# Nanobody interface edits against a Pseudomonadota transporter

The target is a transporter from Pseudomonadota.

Target sequence: MSAPQPKNPLHGFTLQQILELLLAQNGGFAGLAKQVKLNCFTNDPSINSSLKFLRKTPWARTEIEQLFIRQRLYQKTDQT

Starting nanobody, numbered sequentially rather than by an antibody scheme: EVQLVESGGGLVQAGGSLRLSCVASGIDLSDRVTAWYRQPPGNERDWVATILGDLMLYADSVKGRFTVSRDNAKNTLYLQMNSLEPEDTATYYCWDTKSQIWGQGTLVTVSS

A model of the two together, with the target as the first chain:
Amino acid sequence: MSAPQPKNPLHGFTLQQILELLLAQNGGFAGLAKQVKLNCFTNDPSINSSLKFLRKTPWARTEIEQLFIRQRLYQKTDQT
Amino acid sequence: EVQLVESGGGLVQAGGSLRLSCVASGIDLSDRVTAWYRQPPGNERDWVATILGDLMLYADSVKGRFTVSRDNAKNTLYLQMNSLEPEDTATYYCWDTKSQIWGQGTLVTVSS
Repeated sequence: MSAPQPKNPLHGFTLQQILELLLAQNGGFAGLAKQVKLNCFTNDPSINSSLKFLRKTPWARTEIEQLFIRQRLYQKTDQT
Repeated sequence: EVQLVESGGGLVQAGGSLRLSCVASGIDLSDRVTAWYRQPPGNERDWVATILGDLMLYADSVKGRFTVSRDNAKNTLYLQMNSLEPEDTATYYCWDTKSQIWGQGTLVTVSS
């Protein structure tokens, strides 16, 4: 039913923001494709096409979300 | 039509400081995920820092020494680099995630 993820590092980030922060850290689609082996990142990639694929492909979305967490892309310390 | 122009690079002694600028046109930086990268001689581009709104992220190798910021009135992204080390020698690029546009780069050389 409800996803267990709302209270983790993904909290407050949309899928688009997660993708954009990953692209920013990994050197765009070419670099991201080295981290995650998804055809949407190698075959004429775009943000829009990647989001369409990720929204309909739960296992791929999970891989992207896990990479976001492993790379610690959110390091803001504004809340206690 | 999107252009990013870096400046402020140069030669500096180890332990010194530099401030890089990236002036944007064709986009409004206040709405963007933008980043600094660097390319050491003979190596691939490495991520340095990202800014998204008020969120600033840094590579571990520069954390505590570099500060990314943005001046929305000037549509300019900055990278303040302190306590520079020879390993920081690279061409520094700014990058806009949405447009996938790179700047032309500005060379920073840190001598020992």

All structures and outcomes below are computed predictions, and none has been measured in a laboratory.

## 1. L52I and L57R

With the CDR2 edits L52I and L57R, the nanobody is predicted to bind worse than the starting design. Originally, binder L52 rests on target L21 and binder L57 on target L73, both hydrophobic pairings. The variant has no reliable placement on the target, so its contacts cannot show which edit is responsible.

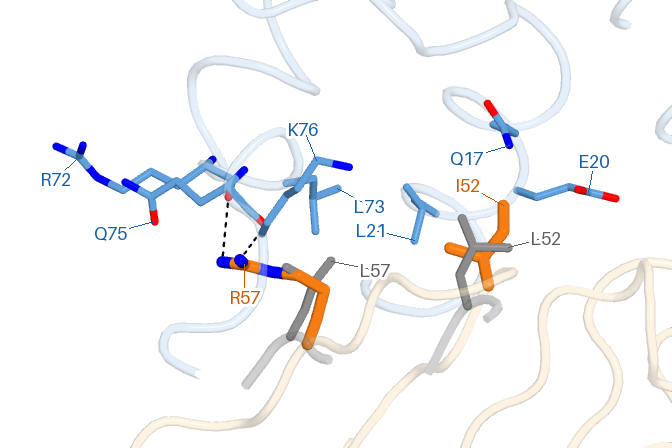
L52I and L57R near target L21, R72 and L73, with old side chains in gray, new ones in orange and target residues in blue. Only one of the repeated predictions is pictured each time, with dashes for its possible hydrogen bonds; only those that persist from model to model count as bonds in the text.

## 2. V33Y

The CDR1 edit V33Y gives a variant predicted to bind far worse than the start. Binder V33 sits against target E20, and with tyrosine there no dependable complex emerges. A plausible inference is that the space beside this target helix suits a compact side chain better than an aromatic ring.

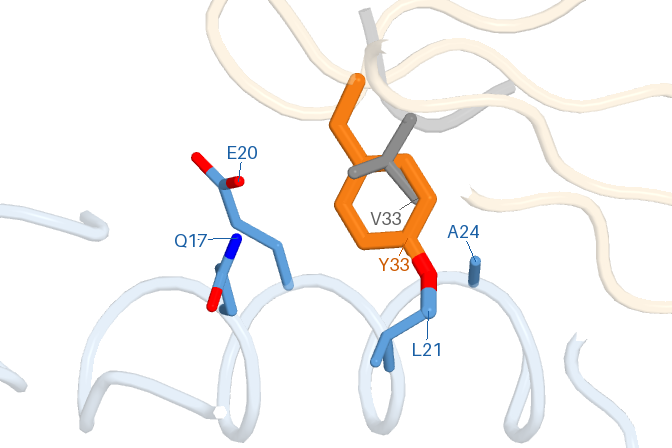
V33Y beside target Q17, E20, L21 and A24.

## 3. A35P

A35P, in CDR1, leaves predicted binding about the same. The alanine only grazes target A24, whereas proline packs against it. Binder W95 also gains contact with target G27, and binder K98 with target I47. These additions bring no clear benefit, and the starting design remains the best design so far.

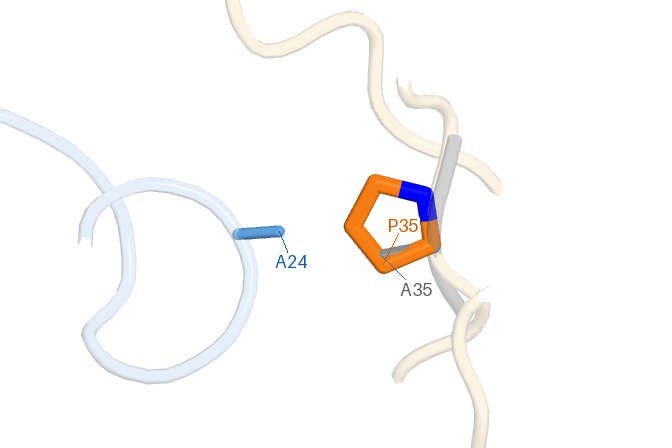
A35P next to target A24.

## 4. V33R and W95Y

Combining V33R in CDR1 with W95Y in CDR3 makes predicted binding far worse. In the starting design, V33 meets target E20 while W95 spreads over target L23, A24 and G28. The variant cannot be placed with confidence, so there is no evidence that arginine pairs with the nearby glutamate. Crowding at position 33, a smaller ring at 95, or both could be the cause.

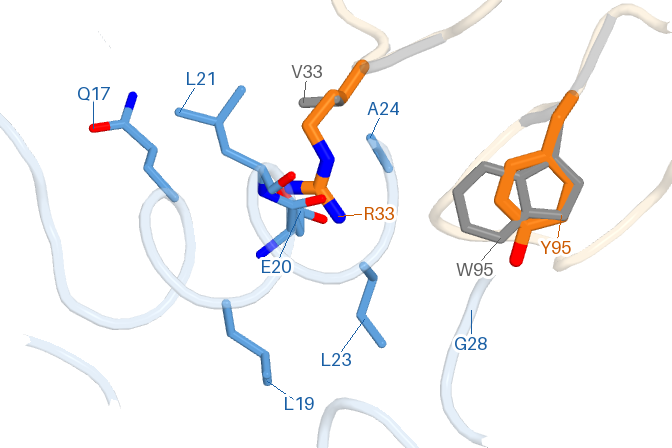
V33R and W95Y laid onto the earlier design's pose, near target E20, L23, A24 and G28.

## 5. L52F and T97V

The variant carrying L52F in CDR2 and T97V in CDR3 is predicted to bind far better than the start. F52 keeps the contact with target L21 and extends to Q17. V97 retains target E20 and L23 and adds A24. Elsewhere, binder V33 picks up target L21, binder L55 reaches target Q75, and binder W95 meets target G27.

Phenylalanine offers more nonpolar surface, and valine replaces the threonine hydroxyl with a methyl group. Both plausibly suit this leucine- and alanine-bearing helix, although their contributions cannot be separated. The pair is carried forward in the best design so far.

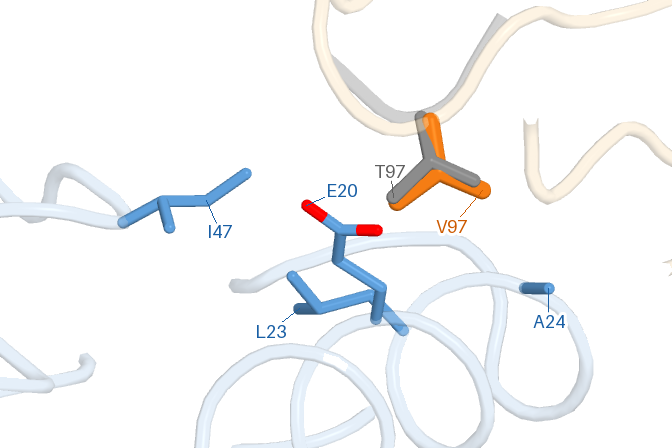
T97V with target E20, L23, A24 and I47.

## 6. V33Y and K98S

Adding V33Y in CDR1 and K98S in CDR3 yields a nanobody predicted to bind far worse than variant 5. Beforehand, V33 lies against target E20 and L21, while K98 only brushes target Q16, E20 and I47. No trustworthy arrangement is found afterwards. The tyrosine is the likelier cause, given its effect in variant 2.

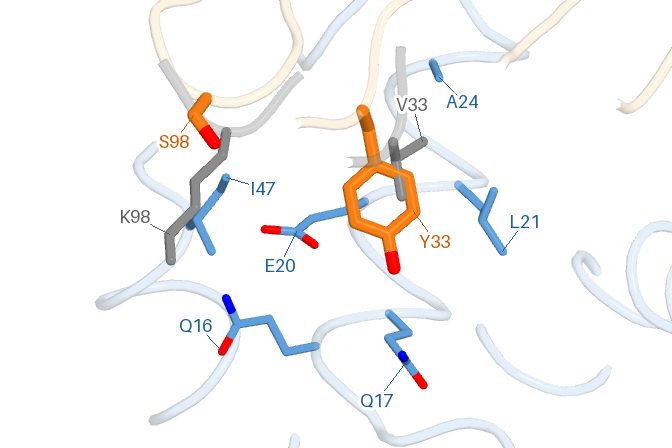
V33Y and K98S near target Q16, E20, L21 and I47.

## 7. V33Y

With V33Y as its only edit, variant 5 is again predicted to bind far worse. The valine's packing against target E20 and L21 gives way to an uncertain binding position. Tyrosine is therefore enough to cause a large loss without K98S, and the presence of binder F52 and V97 does not rescue it.

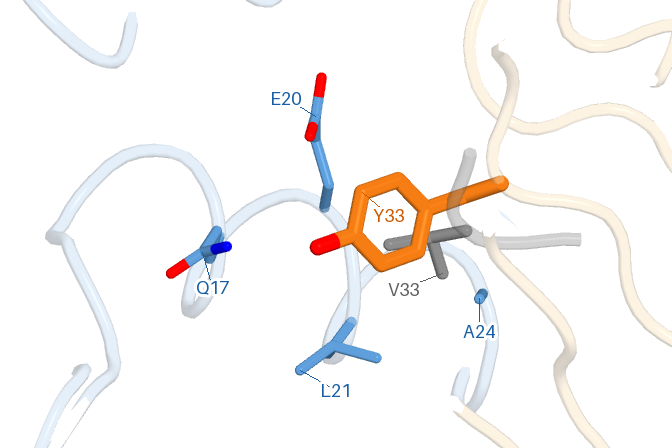
V33Y among target Q17, E20, L21 and A24.

## 8. A35Q and L57Y

Predicted binding is far worse than for variant 5 when A35Q in CDR1 accompanies L57Y in CDR2. Binder A35 lies just within reach of target A24, and L57 leans on target L73. Both replacements are larger and might crowd the interface, but the modelled complex is too uncertain to assign the loss to either.

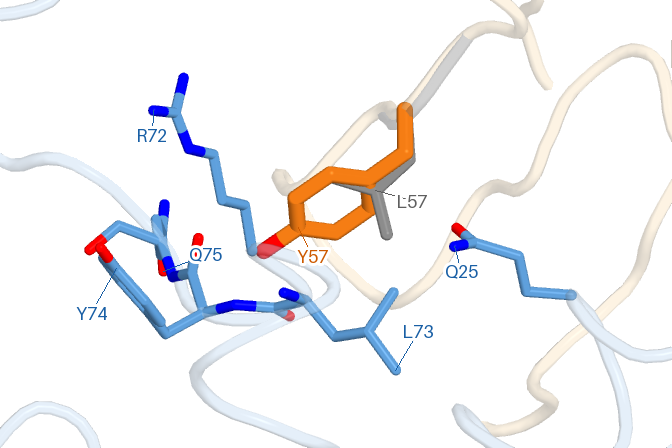
L57Y laid onto the earlier design's pose, near target Q25, R72, L73 and Y74.

## 9. L55F

The CDR2 variant L55F is predicted to bind worse than the best design so far. Leucine contacts target F13, L21 and Q75, and phenylalanine keeps these while adding L73 and Y74 in a target loop. The contacts do not explain the decline, but they show that touching more of the target need not improve a design.

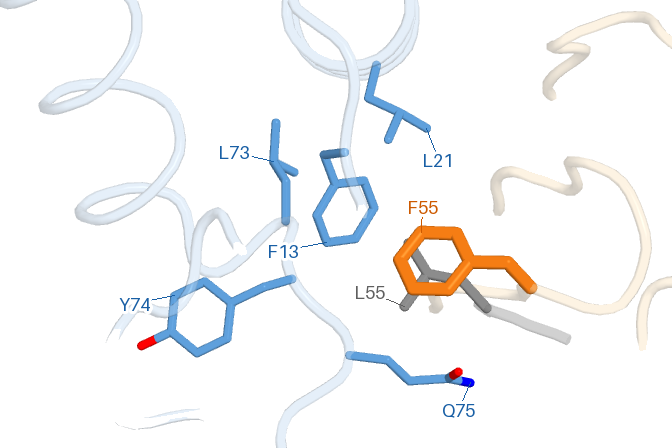
L55F with target F13, L21, L73, Y74 and Q75.

## 10. T50N and L57I

Together, the CDR2 edits T50N and L57I worsen predicted binding relative to variant 5. T50 only skims target L21, A24 and Q25, whereas N50 settles against A24. I57 preserves the contact with target L73, and binder L55 gains target Y74. The contacts reveal no clear defect, though placing a polar amide against alanine or changing the branching at position 57 may carry a cost.

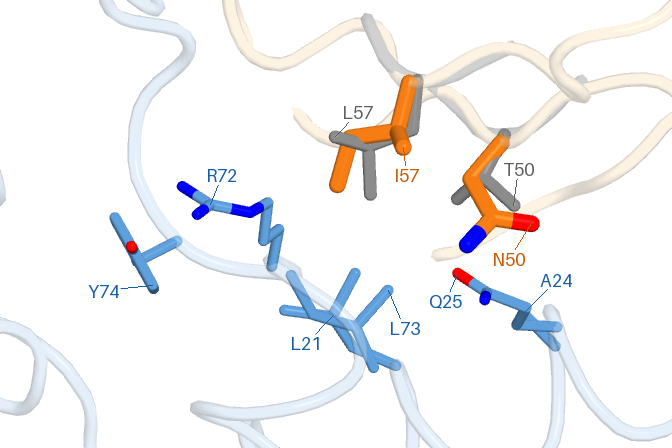
T50N and L57I near target L21, A24, Q25 and L73.

## 11. V33N and K98N

With V33N in CDR1 and K98N in CDR3, the nanobody is predicted to bind far worse than variant 5. Valine's fit against target E20 and L21 and lysine's light contacts are replaced by no convincing bound arrangement. Asparagine is near valine in size but polar, so position 33 may need hydrophobicity as well as compactness. A contribution from K98N cannot be excluded.

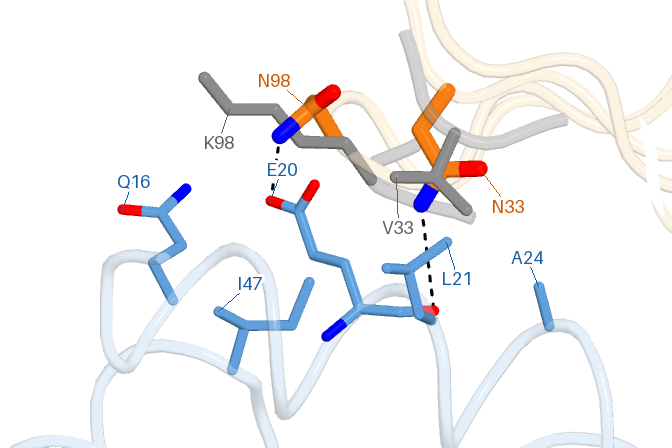
V33N and K98N beside target Q16, E20, L21 and I47.

## 12. D54T and L55K

The neighbouring CDR2 edits D54T and L55K produce a variant predicted to bind worse than the best design so far. D54 lightly touches target Q75, while T54 has no lasting partner. K55 contacts target T77 in place of leucine's F13, L21 and Q75. Losing that largely hydrophobic packing is a reasonable explanation, although removal of the aspartate may also matter.

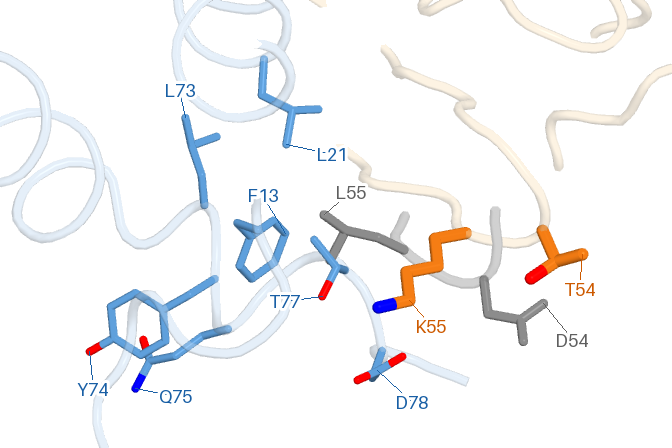
D54T and L55K with target F13, L21, Q75 and T77.

## 13. F52Y and K98R

F52Y in CDR2 with K98R in CDR3 is predicted to bind about as well as variant 5. Y52 stays against target Q17 and hydrogen-bonds to it, but no longer packs against L21. R98 turns a glancing contact into a salt bridge with target E20, while binder L55 loses target F13. The polar gains may simply offset the hydrophobic losses, and neither edit is kept.

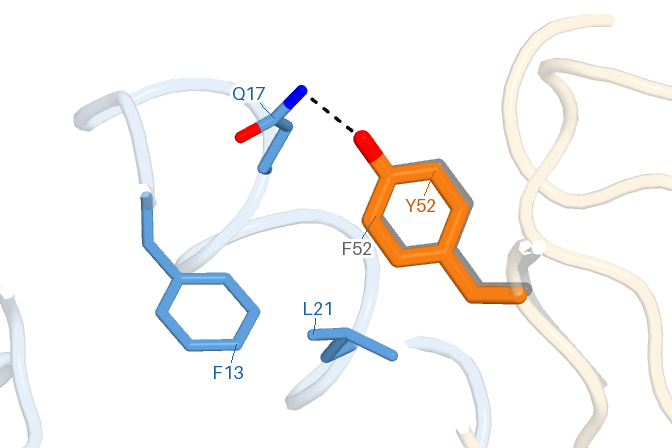
F52Y near target F13, Q17 and L21.

## 14. G53N and K98A

Predicted binding is essentially unchanged by G53N in CDR2 and K98A in CDR3. Neither glycine nor asparagine at position 53 holds a consistent target contact, and A98 remains at the fringe of target E20 and I47. The lysine's charge thus seems to contribute little. Variant 5 remains the best design so far.

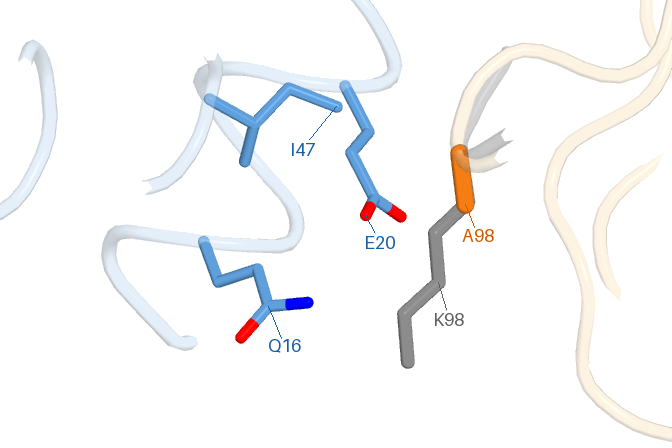
K98A beside target Q16, E20 and I47.

## 15. L57R

With L57R alone in CDR2, the nanobody is predicted to bind better than variant 5. Packing against target L73 is exchanged for a hydrogen bond to the backbone of target R72. Binder D54 now lies against target K76 in a salt bridge, and binder T50 closes on target A24. Meanwhile, binder L55 loses target L21 and binder W95 loses target G27.

Arginine's reach and hydrogen-bond donors probably suit the accessible backbone of this loop. The loss in variant 1 may therefore reflect L52I or the different background. L57R joins the best design so far.

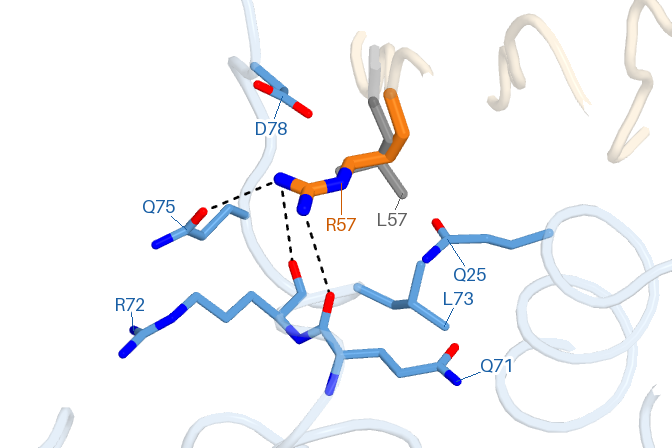
L57R with target Q25, Q71, R72 and L73.

## 16. R57L and K98G

The CDR2 reversion R57L, paired with K98G in CDR3, is predicted to bind worse than variant 15. L57 returns to target L73 and gives up the backbone bond to target R72, while G98 only grazes target I47. Binder T50 loses its packing with target A24, and binder L55 trades target F13 for L21. The result fits a preference for arginine at 57, though glycine could also loosen CDR3.

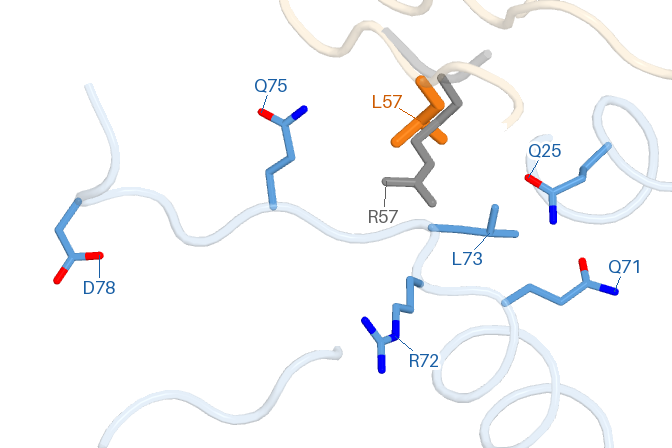
R57L near target Q25, Q71, R72 and L73.

## 17. M56R and K98P

M56R in CDR2 and K98P in CDR3 give a variant predicted to bind better than variant 15, and both are kept. M56 skims target T77, and R56 is similarly peripheral, near K76 and T77. P98 packs against target E20, which lysine only brushed. Proline may steady CDR3, and arginine may suit an exposed edge better than methionine, but neither edit is tested alone.

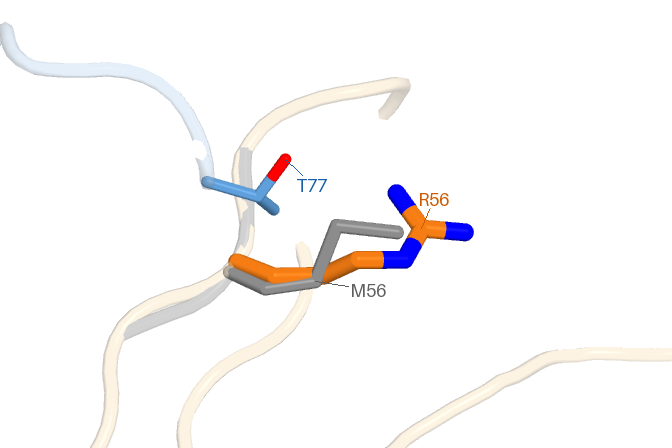
M56R next to target T77.

## The final design

Variant 17 is the best overall and is predicted to bind far better than the start, with a confidently modelled interface. It carries L52F, M56R, L57R, T97V and K98P.

Final sequence: EVQLVESGGGLVQAGGSLRLSCVASGIDLSDRVTAWYRQPPGNERDWVATIFGDLRRYADSVKGRFTVSRDNAKNTLYLQMNSLEPEDTATYYCWDVPSQIWGQGTLVTVSS

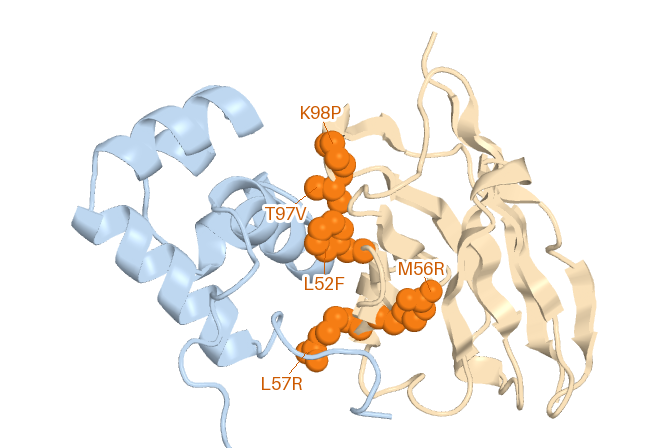
The whole final complex, with the target in pale blue, the binder in pale orange and side chains that differ from the start as orange spheres.

## What the predictions favor

The predictions favor largely nonpolar packing along the target helix from Q17 to Q25. Binder V33 covers target E20 and L21, F52 covers Q17 and L21, and W95 and V97 share target L23 and A24, with binder P98 against target E20. The unedited framework also participates: binder Y37 hydrogen-bonds to the backbone of target A24 and G27, and binder W47 rests on target Q25.

Around target Q71 to K76, polar partners are favored. In the final complex, binder R57 hydrogen-bonds to the backbone of target Q71 and R72, and the acidic binder D54 pairs with target K76. Nearby, leucine is the preferred residue of those tried at binder position 55, where it meets target F13.

The clearest thing to avoid is tyrosine at binder position 33, and arginine or asparagine there also fares poorly in paired edits. Phenylalanine at 55 is disfavored, while W95Y, A35Q, T50N and L55K are suspect only from combinations. Binder positions 53 and 98 appear more tolerant. Extra contacts alone do not reliably improve predicted binding, so the favored design keeps a compact hydrophobic residue at 33, preserves the packing on the helix and offers polar groups to the adjoining loop.